# Designing a minibinder against the copper chaperone PCu(A)C

The target is PCu(A)C, a copper chaperone from Alphaproteobacteria. Its binding site is a methionine-rich surface of strands and loops that also carries two arginines.

Target sequence, possibly one domain of the protein: MRLIKEISFATALTLASLYSIATSQAQEIHTGSLTIDHPWSRQSPMAANVAAGFMKITNAGTEDDTLVKATASISGNVQLHDMKMENDVMKMFEVEGGIVIPAGQTVELKPRSLHIMFMDVTAQPKEGETFTGTLVFEKAGVVTVDFEVMGPMAGMN

Starting binder, 91 residues: QDLKKQKKKMEYIKDFIFEQLFGRVKAMREDYDEENGKLRIPFIIEQNGEDKFLVIEGKGGEWTISYSDLEEKNFSDFEDAVEYIVEILQQ

A model of the two together, with the target as the first chain:
């Protein structure tokens, strides 16, 4: 009886540990009328000095809001970027005035589209790690987020 | 299915180059020869006020990198090819 009891206890601890790790990888943040779903990045080449950040932002409110600035622990120079296809060439540019989150809508920051660009990165985070950042909205204010670092091929098809 | 994996790796390289070179990619065009399993992306990038050519080719798990006047380099390891690209683009 004692041996069975100790084996059962050890099994329960192992399962609880795995479950806790899995549930801590997905982040959903509610702030005012905004919901920020799953801030993530992907592992960049180790020698690279840039990285990118992605998420979904839903505005359930009656007024537009604007993401005007972001920060991150891995970068001292963070910009908001967009990409557009022109004559079969992808063009990347900095978004002037911030990213508008219209009332009642969801805006997705994703590869090949609107995204956060972390510049001057000297120590690239690795798959499975997280790093802290902030998002500054005109109306919702400052929101702290954790970016989950995904594998290099995340968001590709 | 090896071509599908090769294409995903090329897409990663492509995304990384746009991220790394923000504002300095002046042109890019995919030239995929699927019959021969060859993936090729020539870029025109700006460096120090001058246009430079970067060509990245992938075939059968091998990678070939040509940058301006530098001697062409070949890699059988994807991560080595990527790190070389990073290094030449940071200068």
């Amino acid at each position: 009886m004692r041996l069975i009891k100790e084996i059962s206890f050890a099994t329960a601890l192992t399962l609880a540990s795995l479950y806790s790790i899995a549930t801590s990888q997905a982040q959903e943040i509610h702030t005012g009328s905004l919901t920020i779903d799953h801030p993530w990045s992907r592992q960049s080449p180790m020698a690279a000095n840039v990285a990118a950040g992605f998420m979904k932002i839903t505005n359930a409110g009656t007024e537009d809001d604007t993401l005007v600035k972001a920060t991150a622990s891995i970068s001292g120079n963070v910009q908001l970027h967009d990409m557009k296809m022109e004559n079969d060439v992808m063009k990347m540019f900095e978004v002037e005035g911030g990213i508008v989150i219209p009332a009642g809508q969801t805006v997705e920051l994703k590869p090949r589209s609107l995204h956060i660009m972390f510049m001057d990165v000297t120590a690239q985070p690795k798959e499975g790690e997280t790093f802290t950042g902030t998002l500054v909205f005109e109306k919702a204010g400052v929101v702290t987020v954790d970016f989950e670092v995904m594998g290099p091929m995340a968001g590709m098809n | 299915q090896d071509l599908k994996k090769q294409k995903k790796k090329m897409e990663y390289i492509k995304d990384f180059i746009f991220e790394q070179l923000f504002g300095r990619v002046k042109a890019m065009r995919e030239d995929y020869d699927e019959e021969n399993g060859k993936l090729r992306i020539p870029f025109i990038i700006e460096q120090n006020g001058e246009d430079k050519f970067l060509v990245i080719e992938g075939k059968g798990g091998e990678w070939t990198i040509s940058y301006s006047d530098l001697e062409e380099k070949n890699f059988s390891d994807f991560e080595d090819a990527v790190e070389y690209i990073v290094e030449i683009l940071q200068q």

All structures and binding effects described here come from computation, and none is a laboratory measurement. Each mutant is compared with the parent sequence, meaning the best design up to that point. Swaps always refer to the binder.

## Helix 1 and the target's arginines

Does K8A + D15S weaken or strengthen the binder's grip? Neither: the predicted grip is essentially unchanged. Binder D15 forms salt bridges with target R42 and R112, whereas serine keeps only a hydrogen bond to R42. Position 8 merely grazes target M153 either way. The contacts do not explain why losing the bridges costs so little, and the parent sequence stays.

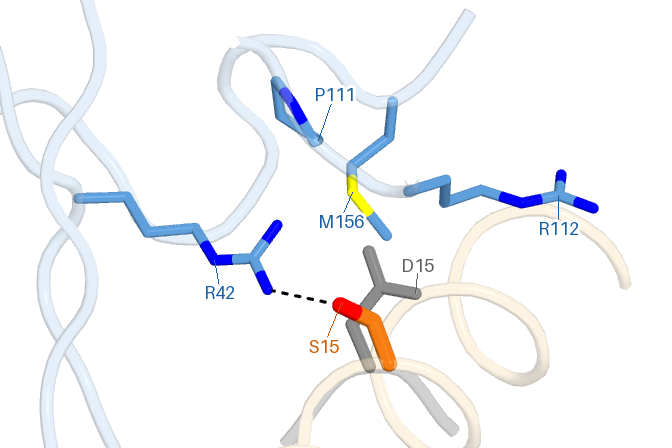
D15S beside target R42 and R112, with the old side chain gray, the new one orange and target residues blue. These views use one predicted model apiece and draw its polar contacts as dashes; the text goes by what most predictions agree on, which may be fewer bonds.

Is the E19L + E83N mutant predicted to be the better binder? No, it is comparable and is not kept. Binder E19 bridges to target R42 and rests on M117; leucine gives up the bridge to lie against A52, M92 and M117. In helix 2, asparagine loses the hydrogen bonds that E83 makes to the backbone of target M46 and A47. Gains and losses may cancel.

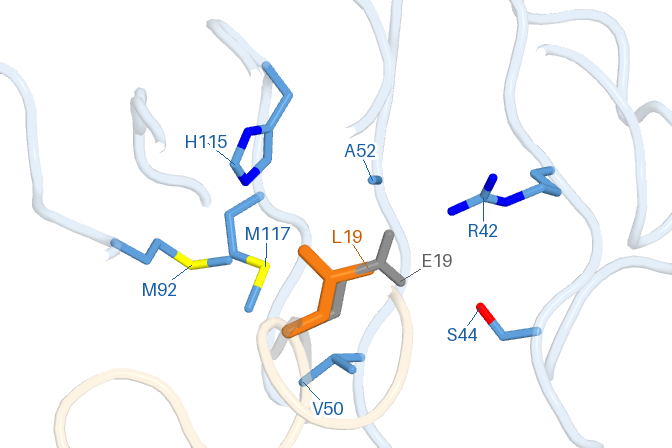
E19L among target R42, A52, M92 and M117.

Good or bad for binding: E19Q + E71P? Neither, by prediction, so the parent sequence stands. Glutamine also drops the R42 bridge and settles against target V50, M92 and M117, suggesting that position 19 does not need a charge. Binder position 71, in a loop, makes no lasting target contact before or after.

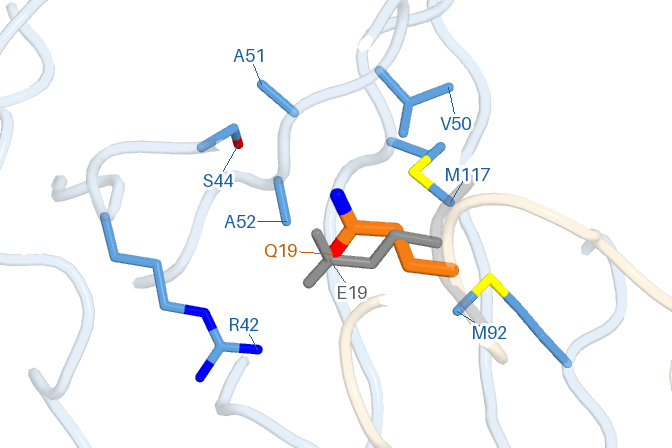
E19Q near target R42, V50, M92 and M117.

## Helix 2 and the loop around target A47

Is the binder worse after R29H + E83R? No, it is expected to bind about the same, and neither swap is kept. Position 29, in strand 1, has no steady target contact with either residue. Arginine at 83 loses the glutamate's hold on target P45, M46 and A47, so that hold appears dispensable here.

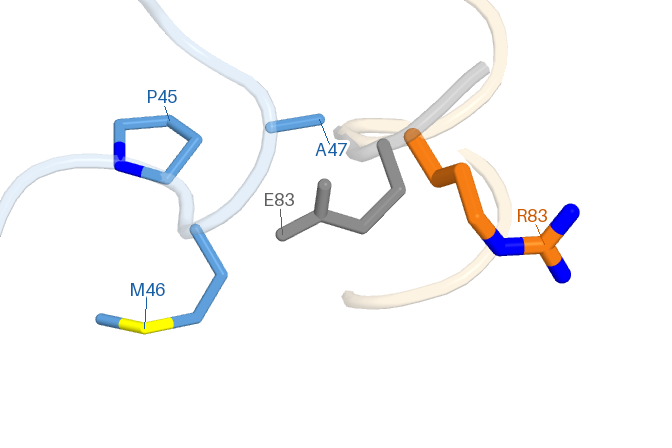
E83R beside target P45, M46 and A47.

What would you anticipate from R29M + V82I? Essentially no change in predicted binding. Position 29 again stays clear of the target, and isoleucine at 82 leans on target P45 as valine does, its extra carbon finding no new partner. Binder K9 and E83 shed some contacts, and the parent sequence remains.

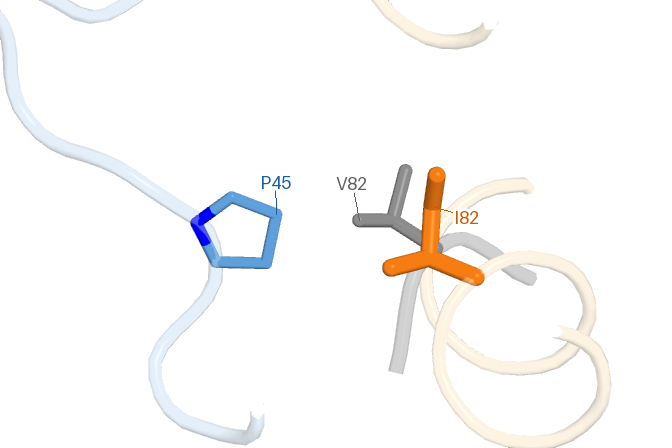
V82I next to target P45.

Does Q90K loosen or tighten the grip? It tightens it in the model, and this mutant becomes the parent sequence. Both glutamine and lysine hydrogen-bond to the backbone of target A47. A charged donor may suit that backbone better, though the local contacts reveal no difference. Elsewhere, binder E11 gains a backbone hydrogen bond to target R112, while binder F22 leaves target F93.

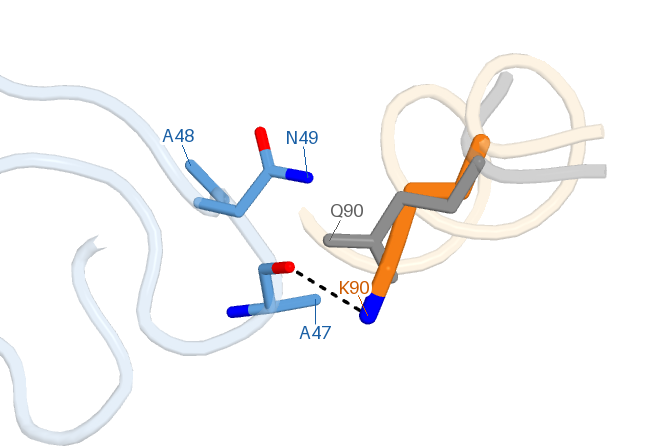
Q90K beside target A47, A48 and N49.

Is A27L + E83D predicted to make a better binder? No, a worse one, and it is discarded. Leucine at 27, in strand 1, only brushes target D88 and V89, adding little to alanine's faint contact. Aspartate, a carbon shorter than glutamate, loses the hydrogen bonds to target M46 and A47. This mutant alone cannot say which swap is responsible.

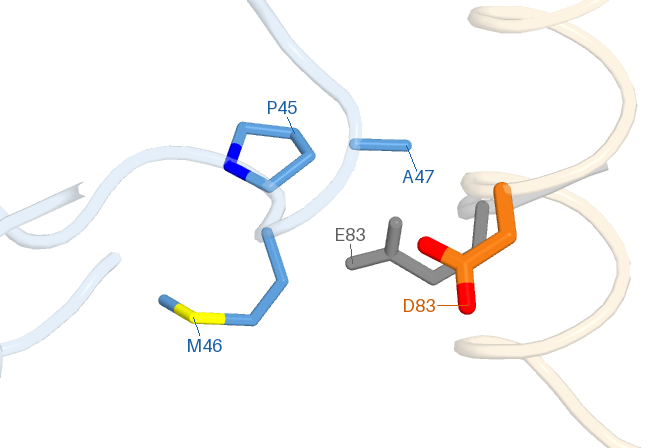
E83D near target P45, M46 and A47.

## Both helices and the methionine-rich surface

Good or bad for binding: K8N? Bad, according to the prediction, so K8 stays. Both residues only skim target M153, M156 and N157, which leaves the direct contacts uninformative. Binder E11 loses its backbone hydrogen bond to target R112, and binder D15 slips off M156. Asparagine is a poorer helix former than lysine and might unsettle this end of helix 1.

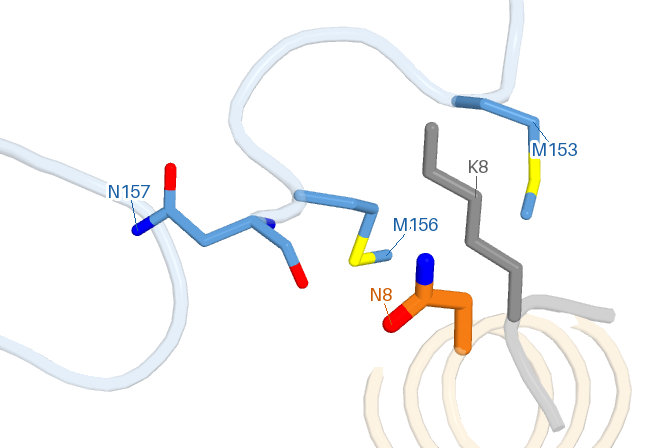
K8N near target M153, M156 and N157.

Does E19L + M28A leave the binder worse off? No, it is predicted to bind better, and both swaps enter the parent sequence. Leucine exchanges the R42 salt bridge for a largely nonpolar bed of target V50, A51, A52, M92 and M117. Alanine at 28 removes a methionine that hardly reaches target D88 and V89. Burying leucine plausibly helps, but E19L brings no net gain when paired with E83N, so neither swap can claim the credit alone.

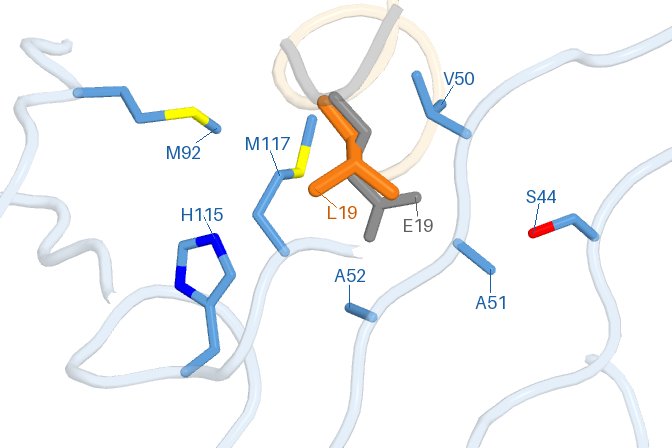
E19L among target V50, A51, A52, M92 and M117.

If you tried E83D by itself, what would you expect? A decline in computed binding, so E83 is retained. Aspartate loses all steady contact with target P45, M46 and A47. Yet the earlier mutants with asparagine or arginine here also lose their hold, without a net penalty. Lost contact is therefore an incomplete explanation; aspartate's short, charged side chain may sit particularly badly in this helix.

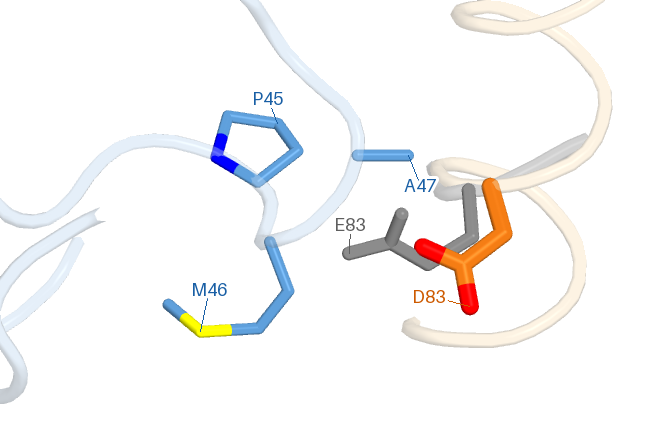
E83D alongside target P45, M46 and A47.

Does F18R + L19A weaken or strengthen the grip? It weakens the predicted grip greatly and is rejected. Binder F18 lies against target M83 and M90. Arginine keeps M90 and hydrogen-bonds to its backbone, but loses M83 and brings a positive charge close to target R112. Alanine retains only M117 from the leucine's bed. Lost nonpolar burial and charge repulsion probably both contribute.

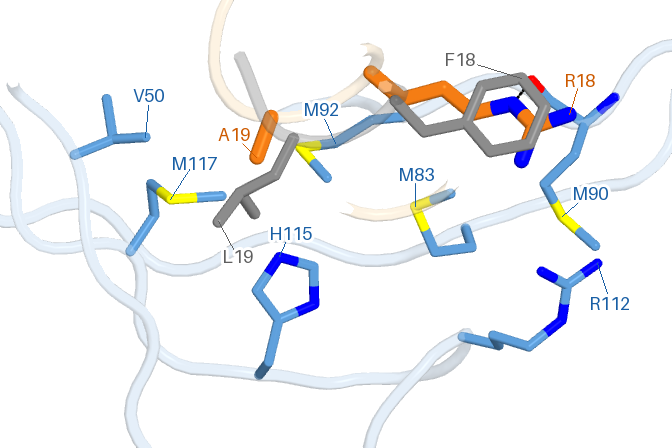
F18R and L19A near target M83, M90, R112 and M117.

## Helix 1 beside target R112 and N49

Is the E11K + K14E + D15E mutant predicted to be the better binder? Yes, and all three swaps carry forward. Binder K14 sits near the like-charged target R112; glutamate turns that into a salt bridge and also touches M90. Lysine at 11 gives up its predecessor's R112 bridge but hydrogen-bonds through its own backbone to R112, and also to the backbone of target N157.

The longer E15 keeps the bridge to target R42, trades the R112 bridge for a hydrogen bond to that residue's backbone, and reaches M83 and P111. Binder F18 gains target K91 and M92, while binder Y12 loses several contacts. The charges seem better arranged as a set, though no swap is isolated.

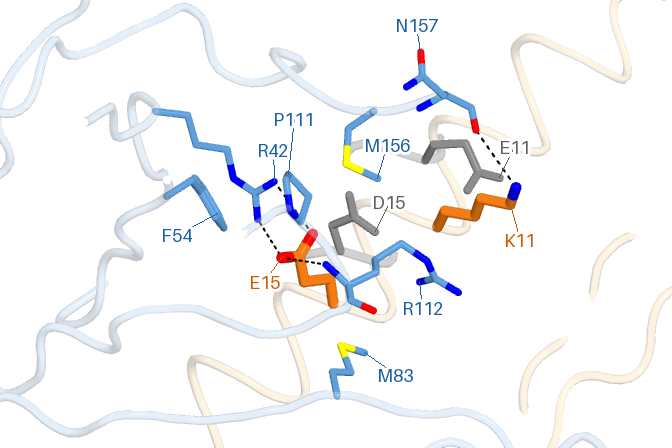
E11K and D15E near target R42, P111, R112 and N157.

Good or bad for binding: F18Y + L19I + E30D? Very bad in the model, and none is kept. Tyrosine hydrogen-bonds to the backbone of target M90 but loses K91 and M92. Isoleucine stays on M92 and M117, exchanging H115 for V50. In the parent sequence, binder loop residue E30 touches target M85, pairs backbones with D88 and bridges to R112; aspartate keeps none of this. Binder E14 also loses its R112 bridge, so the damage may have several sources.

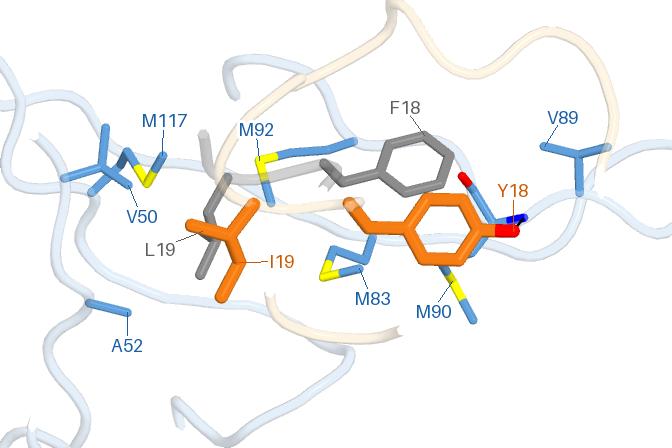
F18Y and L19I among target V50, M83, M90, M92 and M117.

Is the binder worse after K11E + Q20N? Yes, it is predicted to bind far worse, so the parent sequence holds. Restoring glutamate at 11 removes the hydrogen bonds to target R112 and N157 without recovering the old salt bridge. Binder Q20 hydrogen-bonds to target N49, including its backbone, whereas the shorter asparagine scarcely reaches it. Binder K90 also lets go of target A47. Either swap, or both, could be to blame.

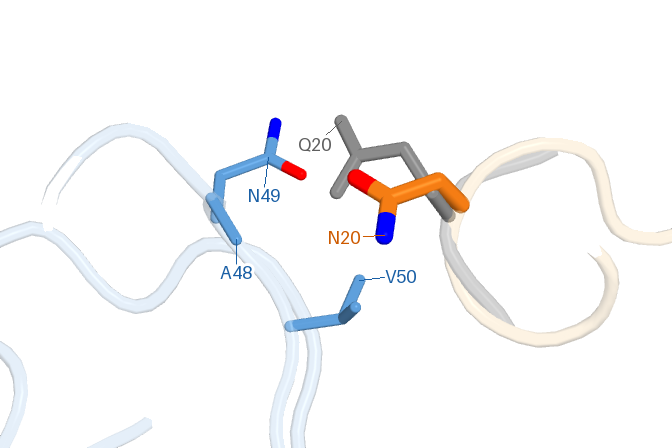
Q20N beside target A48, N49 and V50.

## Strand 3 and the aromatic contacts

What outcome would you anticipate for P42T? A predicted decline, so proline stays. Binder position 42, in strand 3, has no steady target contact with either residue. Yet binder F22, R29 and K90 lose their contacts with target M119, D88 and A47, respectively. Proline may help shape the fold that positions them.

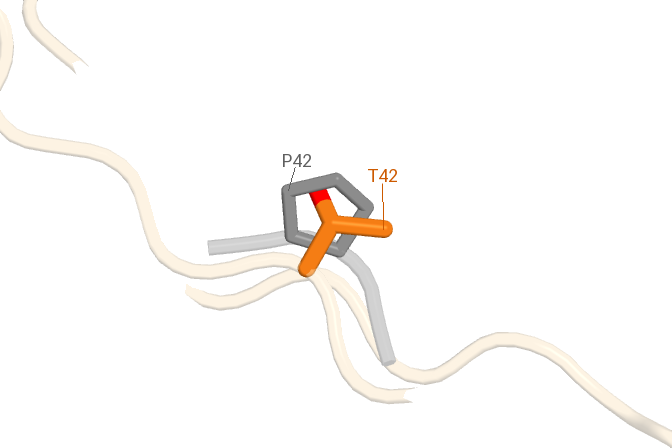
P42T, with no target residue close enough to be drawn.

Does F18M strengthen or weaken the grip? It weakens it by prediction, and F18 is kept. Methionine touches the same target residues, M83, M90, K91 and M92, so the contacts alone do not explain the loss. A flat, rigid ring probably nestles among methionines better than another flexible chain does.

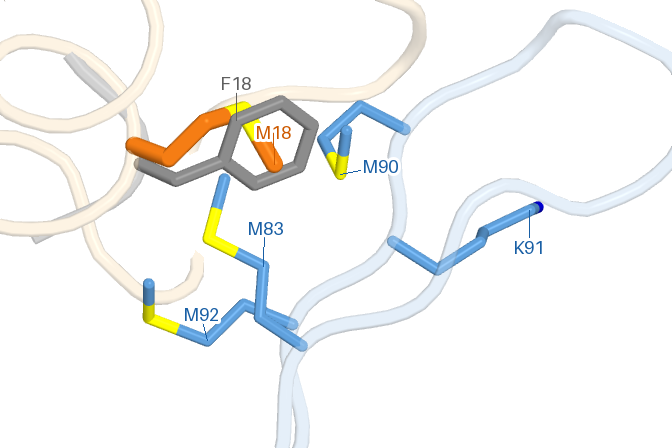
F18M against target M83, M90, K91 and M92.

Is F22S + A28I + V86Y predicted to give a better binder? No, a far worse one, which is dropped. The mutant has no reliably modelled position on the target, so its new contacts are unknown. In the parent sequence, binder F22 rests on target H81, M92, F93 and M119, binder A28 pairs backbones with target M90, and binder V86 sits against target P45 and A47. Serine removes a large nonpolar ring, while the two bulkier residues might crowd their sites.

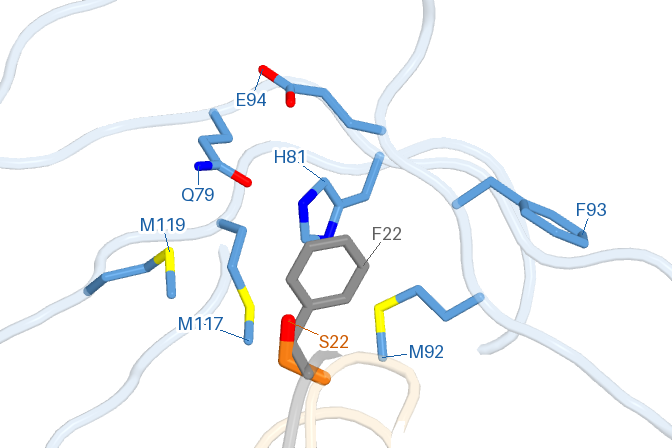
F22S near target H81, M92, F93 and M119.

## What this target asks of a binder

The best design carries E11K + K14E + D15E + E19L + M28A + Q90K. It is predicted to bind far better than the start, with a confidently modelled interface.

Final sequence: QDLKKQKKKMKYIEEFIFLQLFGRVKAAREDYDEENGKLRIPFIIEQNGEDKFLVIEGKGGEWTISYSDLEEKNFSDFEDAVEYIVEILKQ

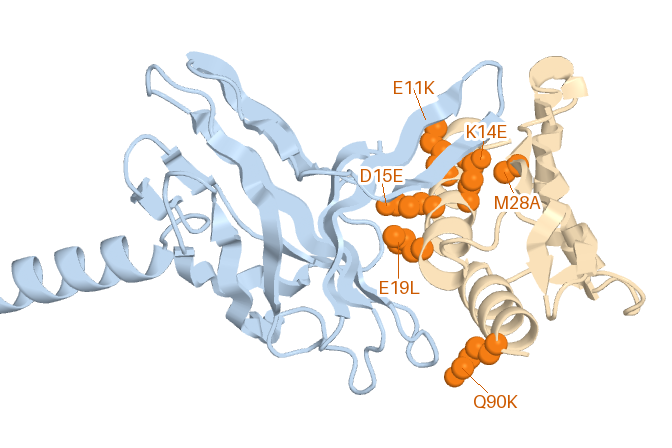
The final complex, with the target pale blue, the binder pale orange and side chains that differ from the start shown as orange spheres.

The predictions favor a nonpolar center on the target's methionines: phenylalanine at binder position 18, leucine at 19 and phenylalanine at 22. Binder F16, V82 and V86 cover the target's P45 loop, and K8, Y12 and F78 meet target M153.

Around that center, they favor glutamates at binder positions 14, 15 and 30 facing target R42 and R112, with K11 and Q20 supplying hydrogen bonds and A28 pairing backbones with target M90. Much of this evidence comes from combined swaps. Single swaps support K8, F18, P42, E83 and K90 over the alternatives tried alone.

The predictions argue against aspartate at 83, asparagine at 8, methionine at 18 and threonine at 42. More tentatively, they discourage shrinking the nonpolar center, shortening Q20 or E30, and placing a positive charge at binder position 14 or 18 beside target R112.